The target was a bacterial ABC transporter ATPase component, with the sequence: MGGYHDARGQQAQSLATKQSKVKSEADVAVTKAETVKRGSNKLSYNLQRELEGLPQRLEELEASLESLQAQVADASFFSQPHDHTQKVLADMAQAEQALEEAFERWEYLEALKNGA

The starting binder was a nanobody, numbered here sequentially along its chain: DVQLVESGGGLVQPGGSLRLSCAYSGSTSNIYAMDWYRQAPGKERELVAGIDPSPIPYADSTNYADSVKGRFTISRDSAKNTVYLQMNSLKPEDTAVYYCNAYVTGRYSDDDYWGQGTQVTVSS

Here is the predicted structure of the unmutated complex.
Amino acid sequence: MGGYHDARGQQAQSLATKQSKVKSEADVAVTKAETVKRGSNKLSYNLQRELEGLPQRLEELEASLESLQAQVADASFFSQPHDHTQKVLADMAQAEQALEEAFERWEYLEALKNGA
Amino acid sequence: DVQLVESGGGLVQPGGSLRLSCAYSGSTSNIYAMDWYRQAPGKERELVAGIDPSPIPYADSTNYADSVKGRFTISRDSAKNTVYLQMNSLKPEDTAVYYCNAYVTGRYSDDDYWGQGTQVTVSS
């Protein structure tokens, strides 16, 4: 289920009035759609930036998870102090969750880009 | 919700430097990125610099408008919940209100939060 947040709620920079400082676009605390071209399923600046950054973010998460998994797989891991082993296990669980969420977010953004 | 408070603006001569600060608070765990924008009188608000915090052990990713590359540096101190914009070699065309923005995401949602802005004036 897509969470329909007000991605189109970003304030539009409207310069319709030259006589006064830009009007409060309170009526344009409107959707980001006012700055995004209609008739095409283009992402806003921030959504496109996020999508473009996801490959690197996924690579970073995968590398972090692999490093943590290697530590846990070391034969001496459970001989280390409890505080350390618990932190590594917690960090590994967090990395697994972050990776899953990043893949779900990527799928969502790709769907938005393609008009879903 | 996220709250943003900018500070550090002021009047400075051409060639001078200022450091802007943006303190963020509230529901900050879902901040994907933080940016500095600026708006000069009669102009549209424009992106100046952005920082995308790395989620796990990598360094933050930064980006800059062409007009400020090499002069401005964005950075983050997560212990202080603060993003900075170091502005060097300031020019009269850098005169604007500078705004901090937080891009907040969920699995299927996103939103932008803005501070009130801080005035930077570069004039002799």
């Amino acid at each position: 289920m897509g969470g329909y947040h007000d991605a189109r709620g970003q304030q539009a920079q409207s310069l319709a009035t030259k006589q006064s400082k830009v009007k409060s676009e309170a009526d344009v605390a409107v959707t980001k759609a006012e700055t995004v071209k209609r008739g095409s399923n283009k992402l806003s600046y921030n959504l496109q930036r996020e999508l473009e950054g996801l490959p690197q973010r996924l690579e970073e998460l995968e590398a972090s998870l692999e490093s943590l998994q290697a530590q846990v797989a070391d034969a001496s891991f459970f001989s280390q102090p409890h505080d350390h082993t618990q932190k590594v296990l917690a960090d590994m669980a967090q990395a697994e969750q972050a990776l899953e969420e990043a893949f779900e977010r990527w799928e969502y953004l790709e769907a938005l880009k393609n008009g879903a | 919700d996220v709250q943003l408070v900018e500070s550090g603006g002021g009047l400075v001569q051409p060639g001078g430097s200022l450091r802007l600060s943006c303190a963020y608070s509230g529901s900050t765990s879902n901040i994907y990125a933080m940016d500095w924008y600026r708006q000069a009188p009669g102009k549209e608000r424009e992106l100046v610099a952005g920082i995308d915090p790395s989620p796990i052990p990598y360094a933050d990713s930064t980006n800059y408008a062409d007009s400020v590359k090499g002069r401005f540096t964005i950075s983050r101190d997560s212990a202080k919940n603060t993003v900075y914009l170091q502005m060097n070699s300031l020019k009269p065309e850098d005169t604007a209100v500078y705004y901090c923005n937080a891009y907040v995401t969920g699995r299927y949602s996103d939103d932008d939060y803005w501070g009130q802005g801080t005035q930077v004036t570069v004039s002799s």

All structures and binding effects described below came from computation rather than measurement.

The first design, Y103G/Y108M, was predicted to destabilize the complex greatly relative to the starting nanobody. In the binder's CDR3, Tyr103 had packed against target Asn46 and Glu50 and hydrogen-bonded to the latter, while binder Tyr108 had met the target's own Tyr108 through packing and a backbone hydrogen bond. The variant could not be placed reliably. Loss of the aromatic surfaces was a plausible cause, although the two substitutions could not be weighed separately.

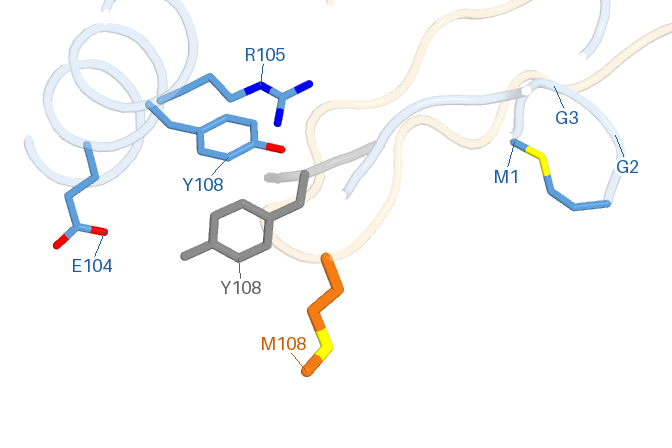
Y108M is shown near target Glu104, Arg105 and Tyr108, with the old side chain in gray, the new one in orange and target residues in blue. Only one of the repeated predictions is pictured each time, with dashes for its possible hydrogen bonds; the text counts only contacts that most of the models share.

The R107F variant was expected to bind less tightly than the current lead, still the starting nanobody. Binder Arg107, in CDR3, had formed salt bridges with target Glu101 and Glu104 and a backbone hydrogen bond to target Arg105. No dependable pose emerged with phenylalanine, whose uncharged ring presumably could not satisfy this acidic patch.

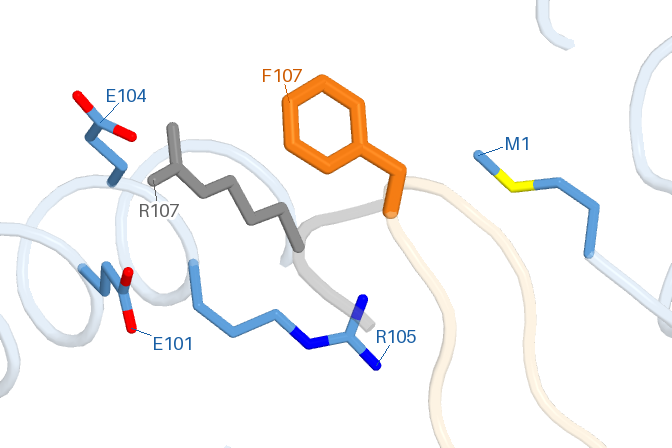
R107F is shown with target Glu101, Glu104 and Arg105.

Incorporating D35R reduced the predicted affinity. Binder Asp35, in CDR1, had formed a salt bridge with target Arg49. Reversing the charge probably turned that attraction into repulsion and added bulk as well, though the variant's pose was too uncertain to confirm either effect.

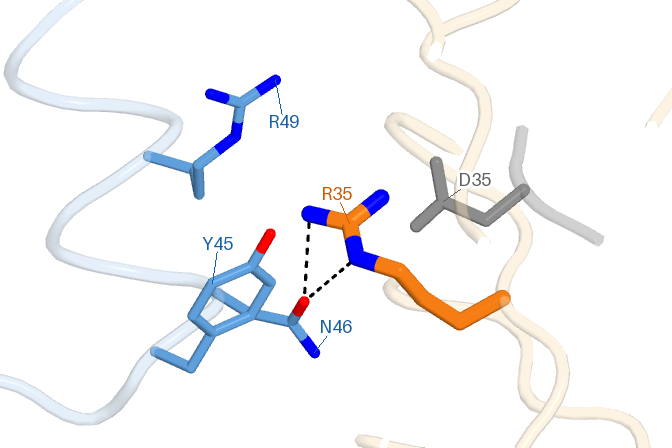
D35R is shown with target Tyr45, Asn46 and Arg49.

When the binder took on Y108N, the computed result was a loss of binding. Binder Tyr108 had lain against target Tyr108, and no trustworthy arrangement was found after its replacement. Because its hydrogen bond involved the backbone, the likelier cost was the ring packing, which a small polar amide could hardly reproduce.

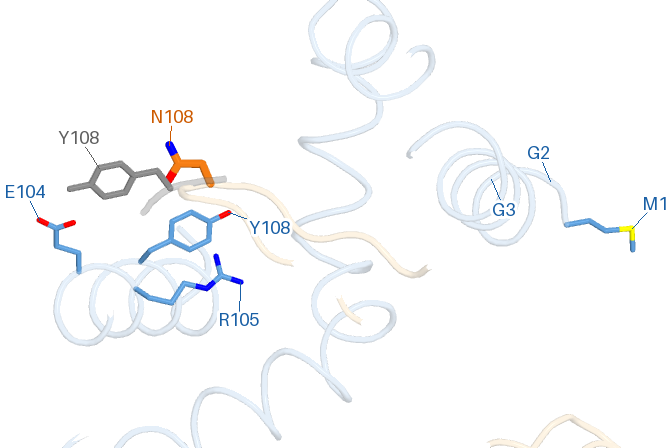
Y108N is shown with target Glu104, Arg105 and Tyr108.

Relative to the current lead, T105R greatly weakened the modelled association with the target. Binder Thr105, in CDR3, had rested against target Arg105, whereas the variant had no well-defined pose. A long, positively charged side chain beside a target arginine may have introduced both crowding and repulsion.

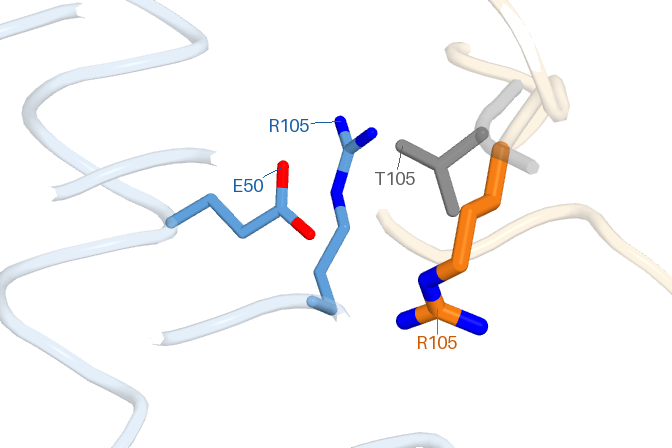
T105R is laid onto the earlier design's pose, beside target Glu50 and Arg105.

The predicted outcome of T105W/D112L was a strongly destabilized complex. Within CDR3, Thr105 had packed against target Arg105, and Asp112 had hydrogen-bonded to target Asn46. Tryptophan demands far more room than threonine, and the leucine side chain cannot form hydrogen bonds. Either could have mattered, and the design yielded no reliable structure from which to judge.

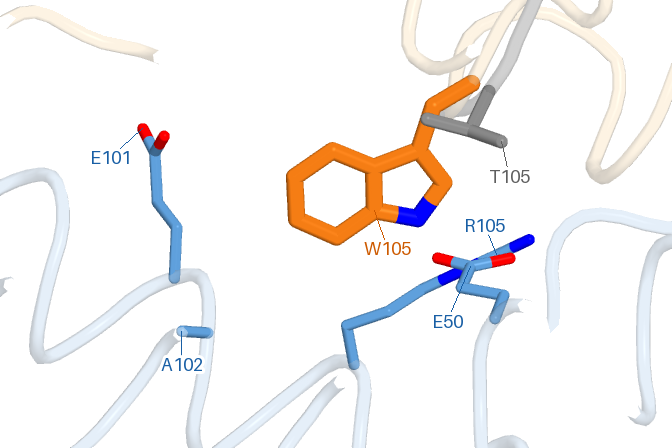
T105W is laid onto the earlier design's pose, near target Glu50, Glu101, Ala102 and Arg105.

The A33Y/P53E variant was expected to bind far less tightly than the current lead. Binder Ala33, in CDR1, had only grazed target Arg49, and Pro53, in CDR2, had made no consistent contact. Lost contacts therefore explained little, and the new ones could not be determined. The tyrosine may have lacked room, or the glutamate may have disturbed its loop.

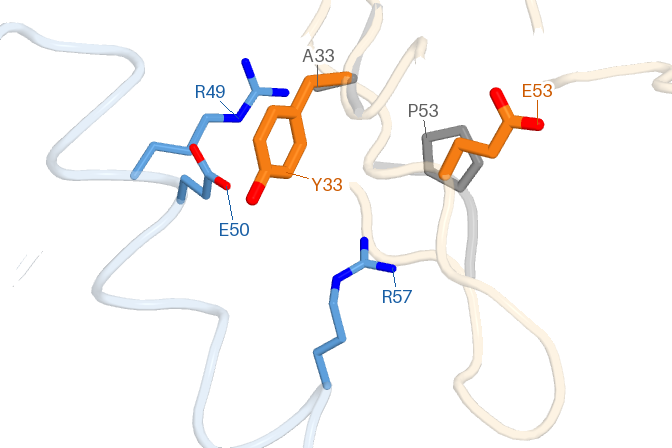
A33Y/P53E is laid onto the earlier design's pose, with target Arg49, Glu50 and Arg57.

Incorporating P53V boosted the predicted affinity, and this design became the current lead. Where proline had made no lasting contact, binder Val53 formed a backbone hydrogen bond to target Arg57. The nanobody also repositioned, so that its Asp110 gained a salt bridge with target Arg105 while its Tyr58 stopped packing against target Glu60. Removing the constraint of the proline ring may have let CDR2 present its backbone more favorably.

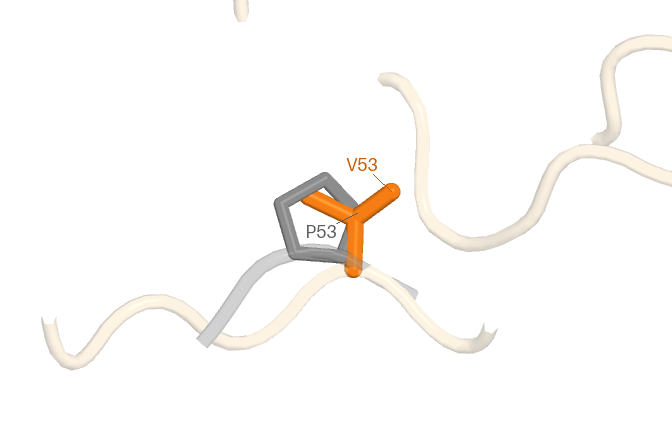
P53V is shown with no target residue close enough to be drawn.

When the new lead took on D35F/S54G, the computed result was a large loss of binding. Binder Asp35 had been paired with target Arg49, while Ser54, in CDR2, had only brushed target Arg57 and Glu60. The variant could not be positioned with confidence. Removal of the salt bridge was a reasonable suspect, but added loop flexibility from glycine could not be excluded.

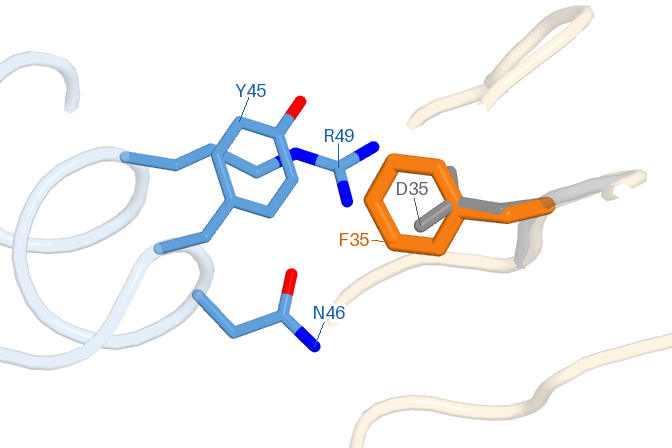
D35F is laid onto the earlier design's pose, with target Tyr45, Asn46 and Arg49.

Relative to the current lead, G106R did not appreciably alter the modelled association and was not retained. Arginine kept the backbone hydrogen bond that the CDR3 glycine had made to target Arg105 and added no contact of its own. The pose moved, separating binder Asp110 from target Leu47. This position appeared to act through its main chain, which would explain its tolerance of so different a residue.

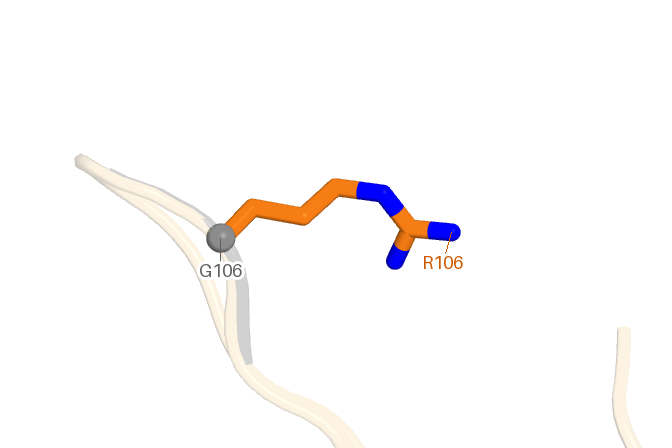
G106R is shown with the old binder laid onto the new pose and no target residue near enough to be drawn.

The predicted outcome of D112A was a severe destabilization of the complex. Alanine removed the carboxylate through which binder Asp112 had hydrogen-bonded to target Asn46, and no reliable pose remained. Made alone, this substitution suggested that the aspartate was important in its own right, through that bond or perhaps by supporting the shape of CDR3.

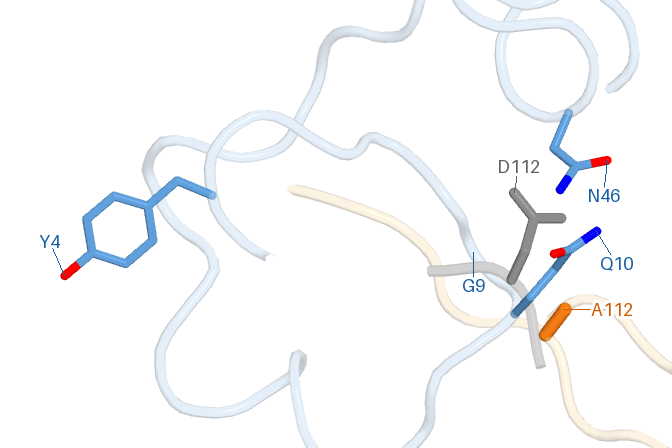
D112A is shown with target Tyr4, Gly9, Gln10 and Asn46.

The Y32W variant was expected to bind more tightly than the current lead, and it took over that role with P53V retained. Binder Tyr32, in CDR1, had packed against target Glu50 and Arg57. Tryptophan kept those contacts and also reached target Gly53 and Leu54, although binder Asp110 left target Leu47 as the pose adjusted. A glycine leaves a shallow hollow on a helix surface, and the broader indole probably covered this one more completely.

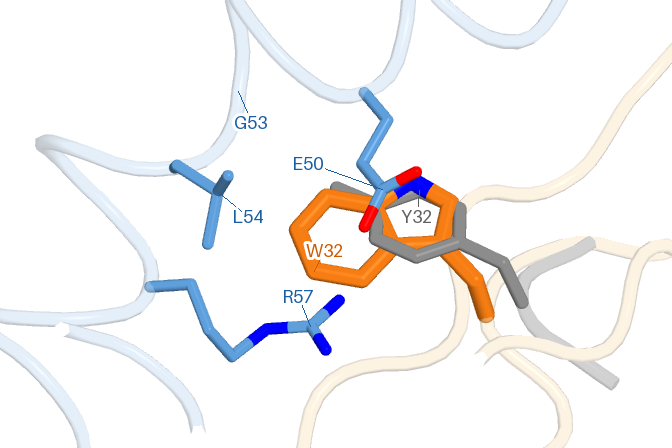
Y32W is shown with target Glu50, Gly53, Leu54 and Arg57.

Incorporating D111Y left the predicted affinity about the same, and the substitution was not carried forward. In the current lead, CDR3 Asp111 had formed a salt bridge with target Lys18. The pose changed, and tyrosine found no steady partner. That ion pair apparently contributed little, as is common when charged groups are well solvated.

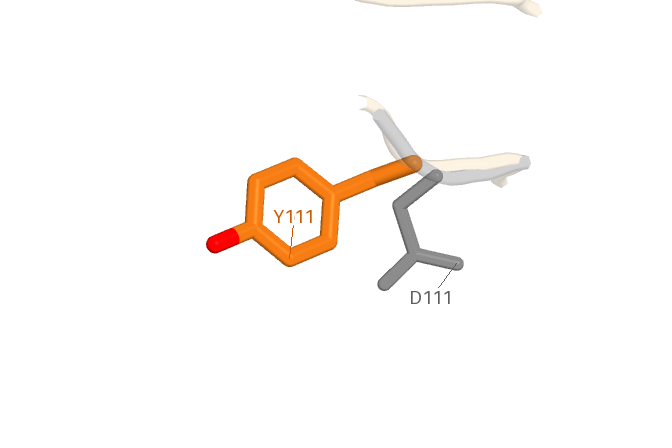
D111Y is shown with the old binder laid onto the new pose and no target residue near enough to be drawn.

When the binder took on Y108V, the computed result was a loss of binding. Valine still packed against target Tyr108 in an altered pose, so the contact partner had not changed. Together with Y108N, this suggested that the extent or aromatic character of the contact mattered, and that a small hydrophobic group was insufficient.

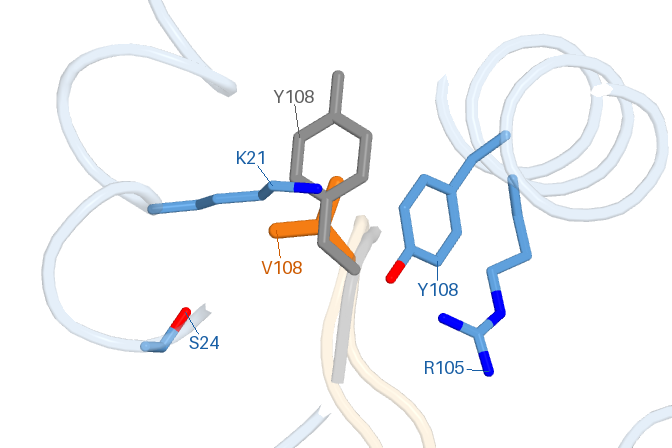
Y108V is shown near target Lys21, Ser24, Arg105 and Tyr108, with the old binder laid onto the new pose.

Relative to the current lead, G50F/S109V greatly weakened the modelled association. In CDR2, Phe50 packed against target Arg49, which glycine had scarcely reached, and in CDR3, Val109 preserved serine's backbone hydrogen bond to target Arg105. These contacts did not account for the decline. The binder did shift, and either the added ring or the branched valine may have strained its loop.

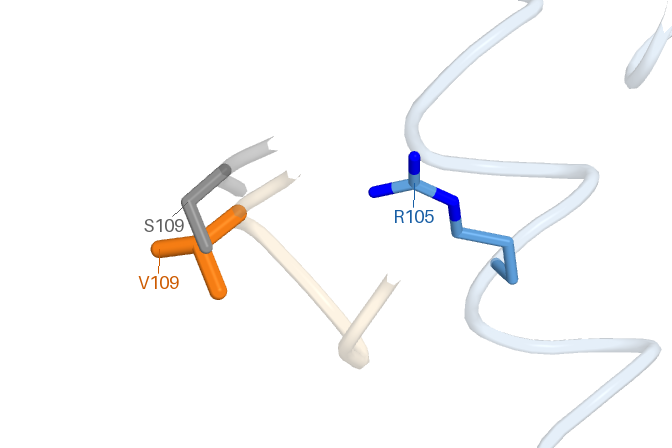
S109V is shown beside target Arg105, with the old binder laid onto the new pose.

The predicted outcome of T105G was a much less stable complex. Binder Thr105 by then packed against both Glu50 and Arg105 of the target, and the glycine variant gave no dependable pose. Since arginine had also fared badly here, as had tryptophan within a double substitution, the site seemed to favor a compact side chain that filled the space without crowding it.

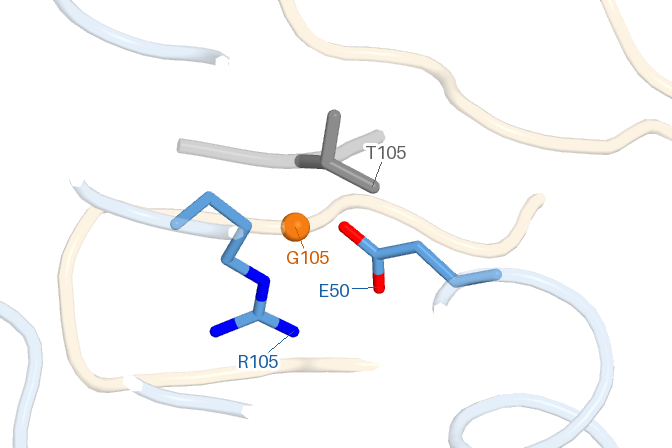
T105G is shown with target Glu50 and Arg105.

The D35E variant was expected to bind far less tightly than the current lead. Binder Glu35 kept the salt bridge to target Arg49 and even added one to target Lys42, so the contacts alone offered no explanation. The pose changed, however, and accommodating the extra methylene may have compromised the fit elsewhere. With the earlier substitutions at this position, the result implied that length mattered as well as charge.

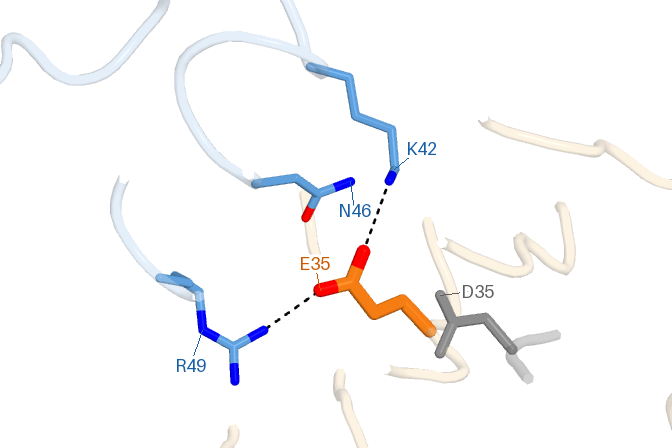
D35E is shown with target Lys42, Asn46 and Arg49.

Incorporating I56F/Y58R boosted the predicted affinity, and both CDR2 substitutions were kept. Binder Ile56 had packed only against target Glu60, whereas Phe56 lay across target Arg57, Glu60 and Leu61. Binder Tyr58 had lacked a steady contact, but Arg58 packed against target Glu60 and formed a salt bridge with it, despite the like charge of target Arg57 nearby. As the pose adjusted, binder Ala33 settled against target Arg49, while binder Ser54 lost a hydrogen bond to target Glu60 and binder Pro55 left target Leu61. Broader packing and the new ion pair probably outweighed these costs, though neither substitution could be credited alone.

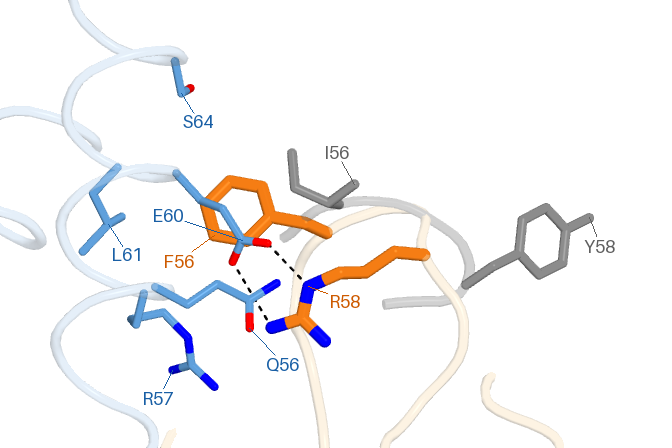
I56F/Y58R is shown with target Gln56, Arg57, Glu60, Leu61 and Ser64.

The best design overall, Y32W/P53V/I56F/Y58R, had a confidently modelled interface and was predicted to bind far better than the starting nanobody. Its sequence was: DVQLVESGGGLVQPGGSLRLSCAYSGSTSNIWAMDWYRQAPGKERELVAGIDVSPFPRADSTNYADSVKGRFTISRDSAKNTVYLQMNSLKPEDTAVYYCNAYVTGRYSDDDYWGQGTQVTVSS

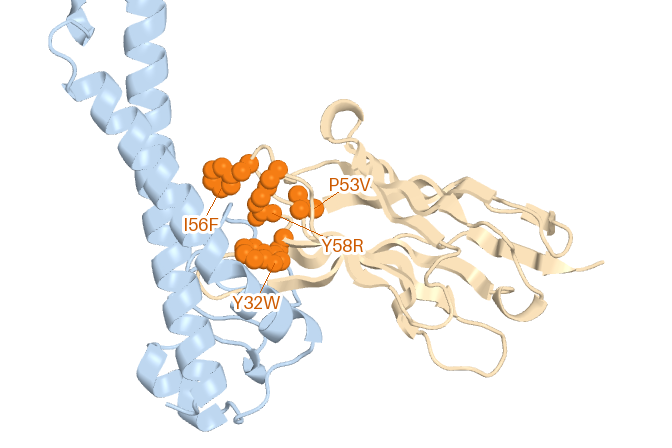
The whole final complex is shown with the target in pale blue, the binder in pale orange and the side chains that differ from the start as orange spheres.

Taken together, the predictions favored a binder that combined broad aromatic packing with closely fitted polar contacts. Along the target's helical stretch from Tyr45 to Leu61, they favored tryptophan at binder position 32 over target Gly53 and Leu54, valine rather than proline at 53, and the binder pair Phe56 and Arg58 around target Glu60. Aspartate was preferred at binder position 35, facing target Arg49, and at 112, facing target Asn46. Binder Asp52 and Tyr103 also kept their contacts, with target Arg49 and with target Asn46 and Glu50 respectively, though neither was varied alone.

Along the target's stretch from Glu101 to Tyr108, the predictions favored the original CDR3: compact Thr105, positively charged Arg107 against target Glu101 and Glu104, and aromatic Tyr108 against the target tyrosine. Binder Gly106 and Ser109 held target Arg105 through backbone hydrogen bonds, joined by a salt bridge from Asp110. The changes to avoid, on this computed evidence, were lengthening binder Asp35 or reversing its charge, removing the charge of Arg107 or Asp112, shrinking Tyr108, and either removing or greatly enlarging the side chain of Thr105. An added contact did not by itself improve predicted binding, and the gains all came from CDR1 and CDR2 substitutions around target Arg57.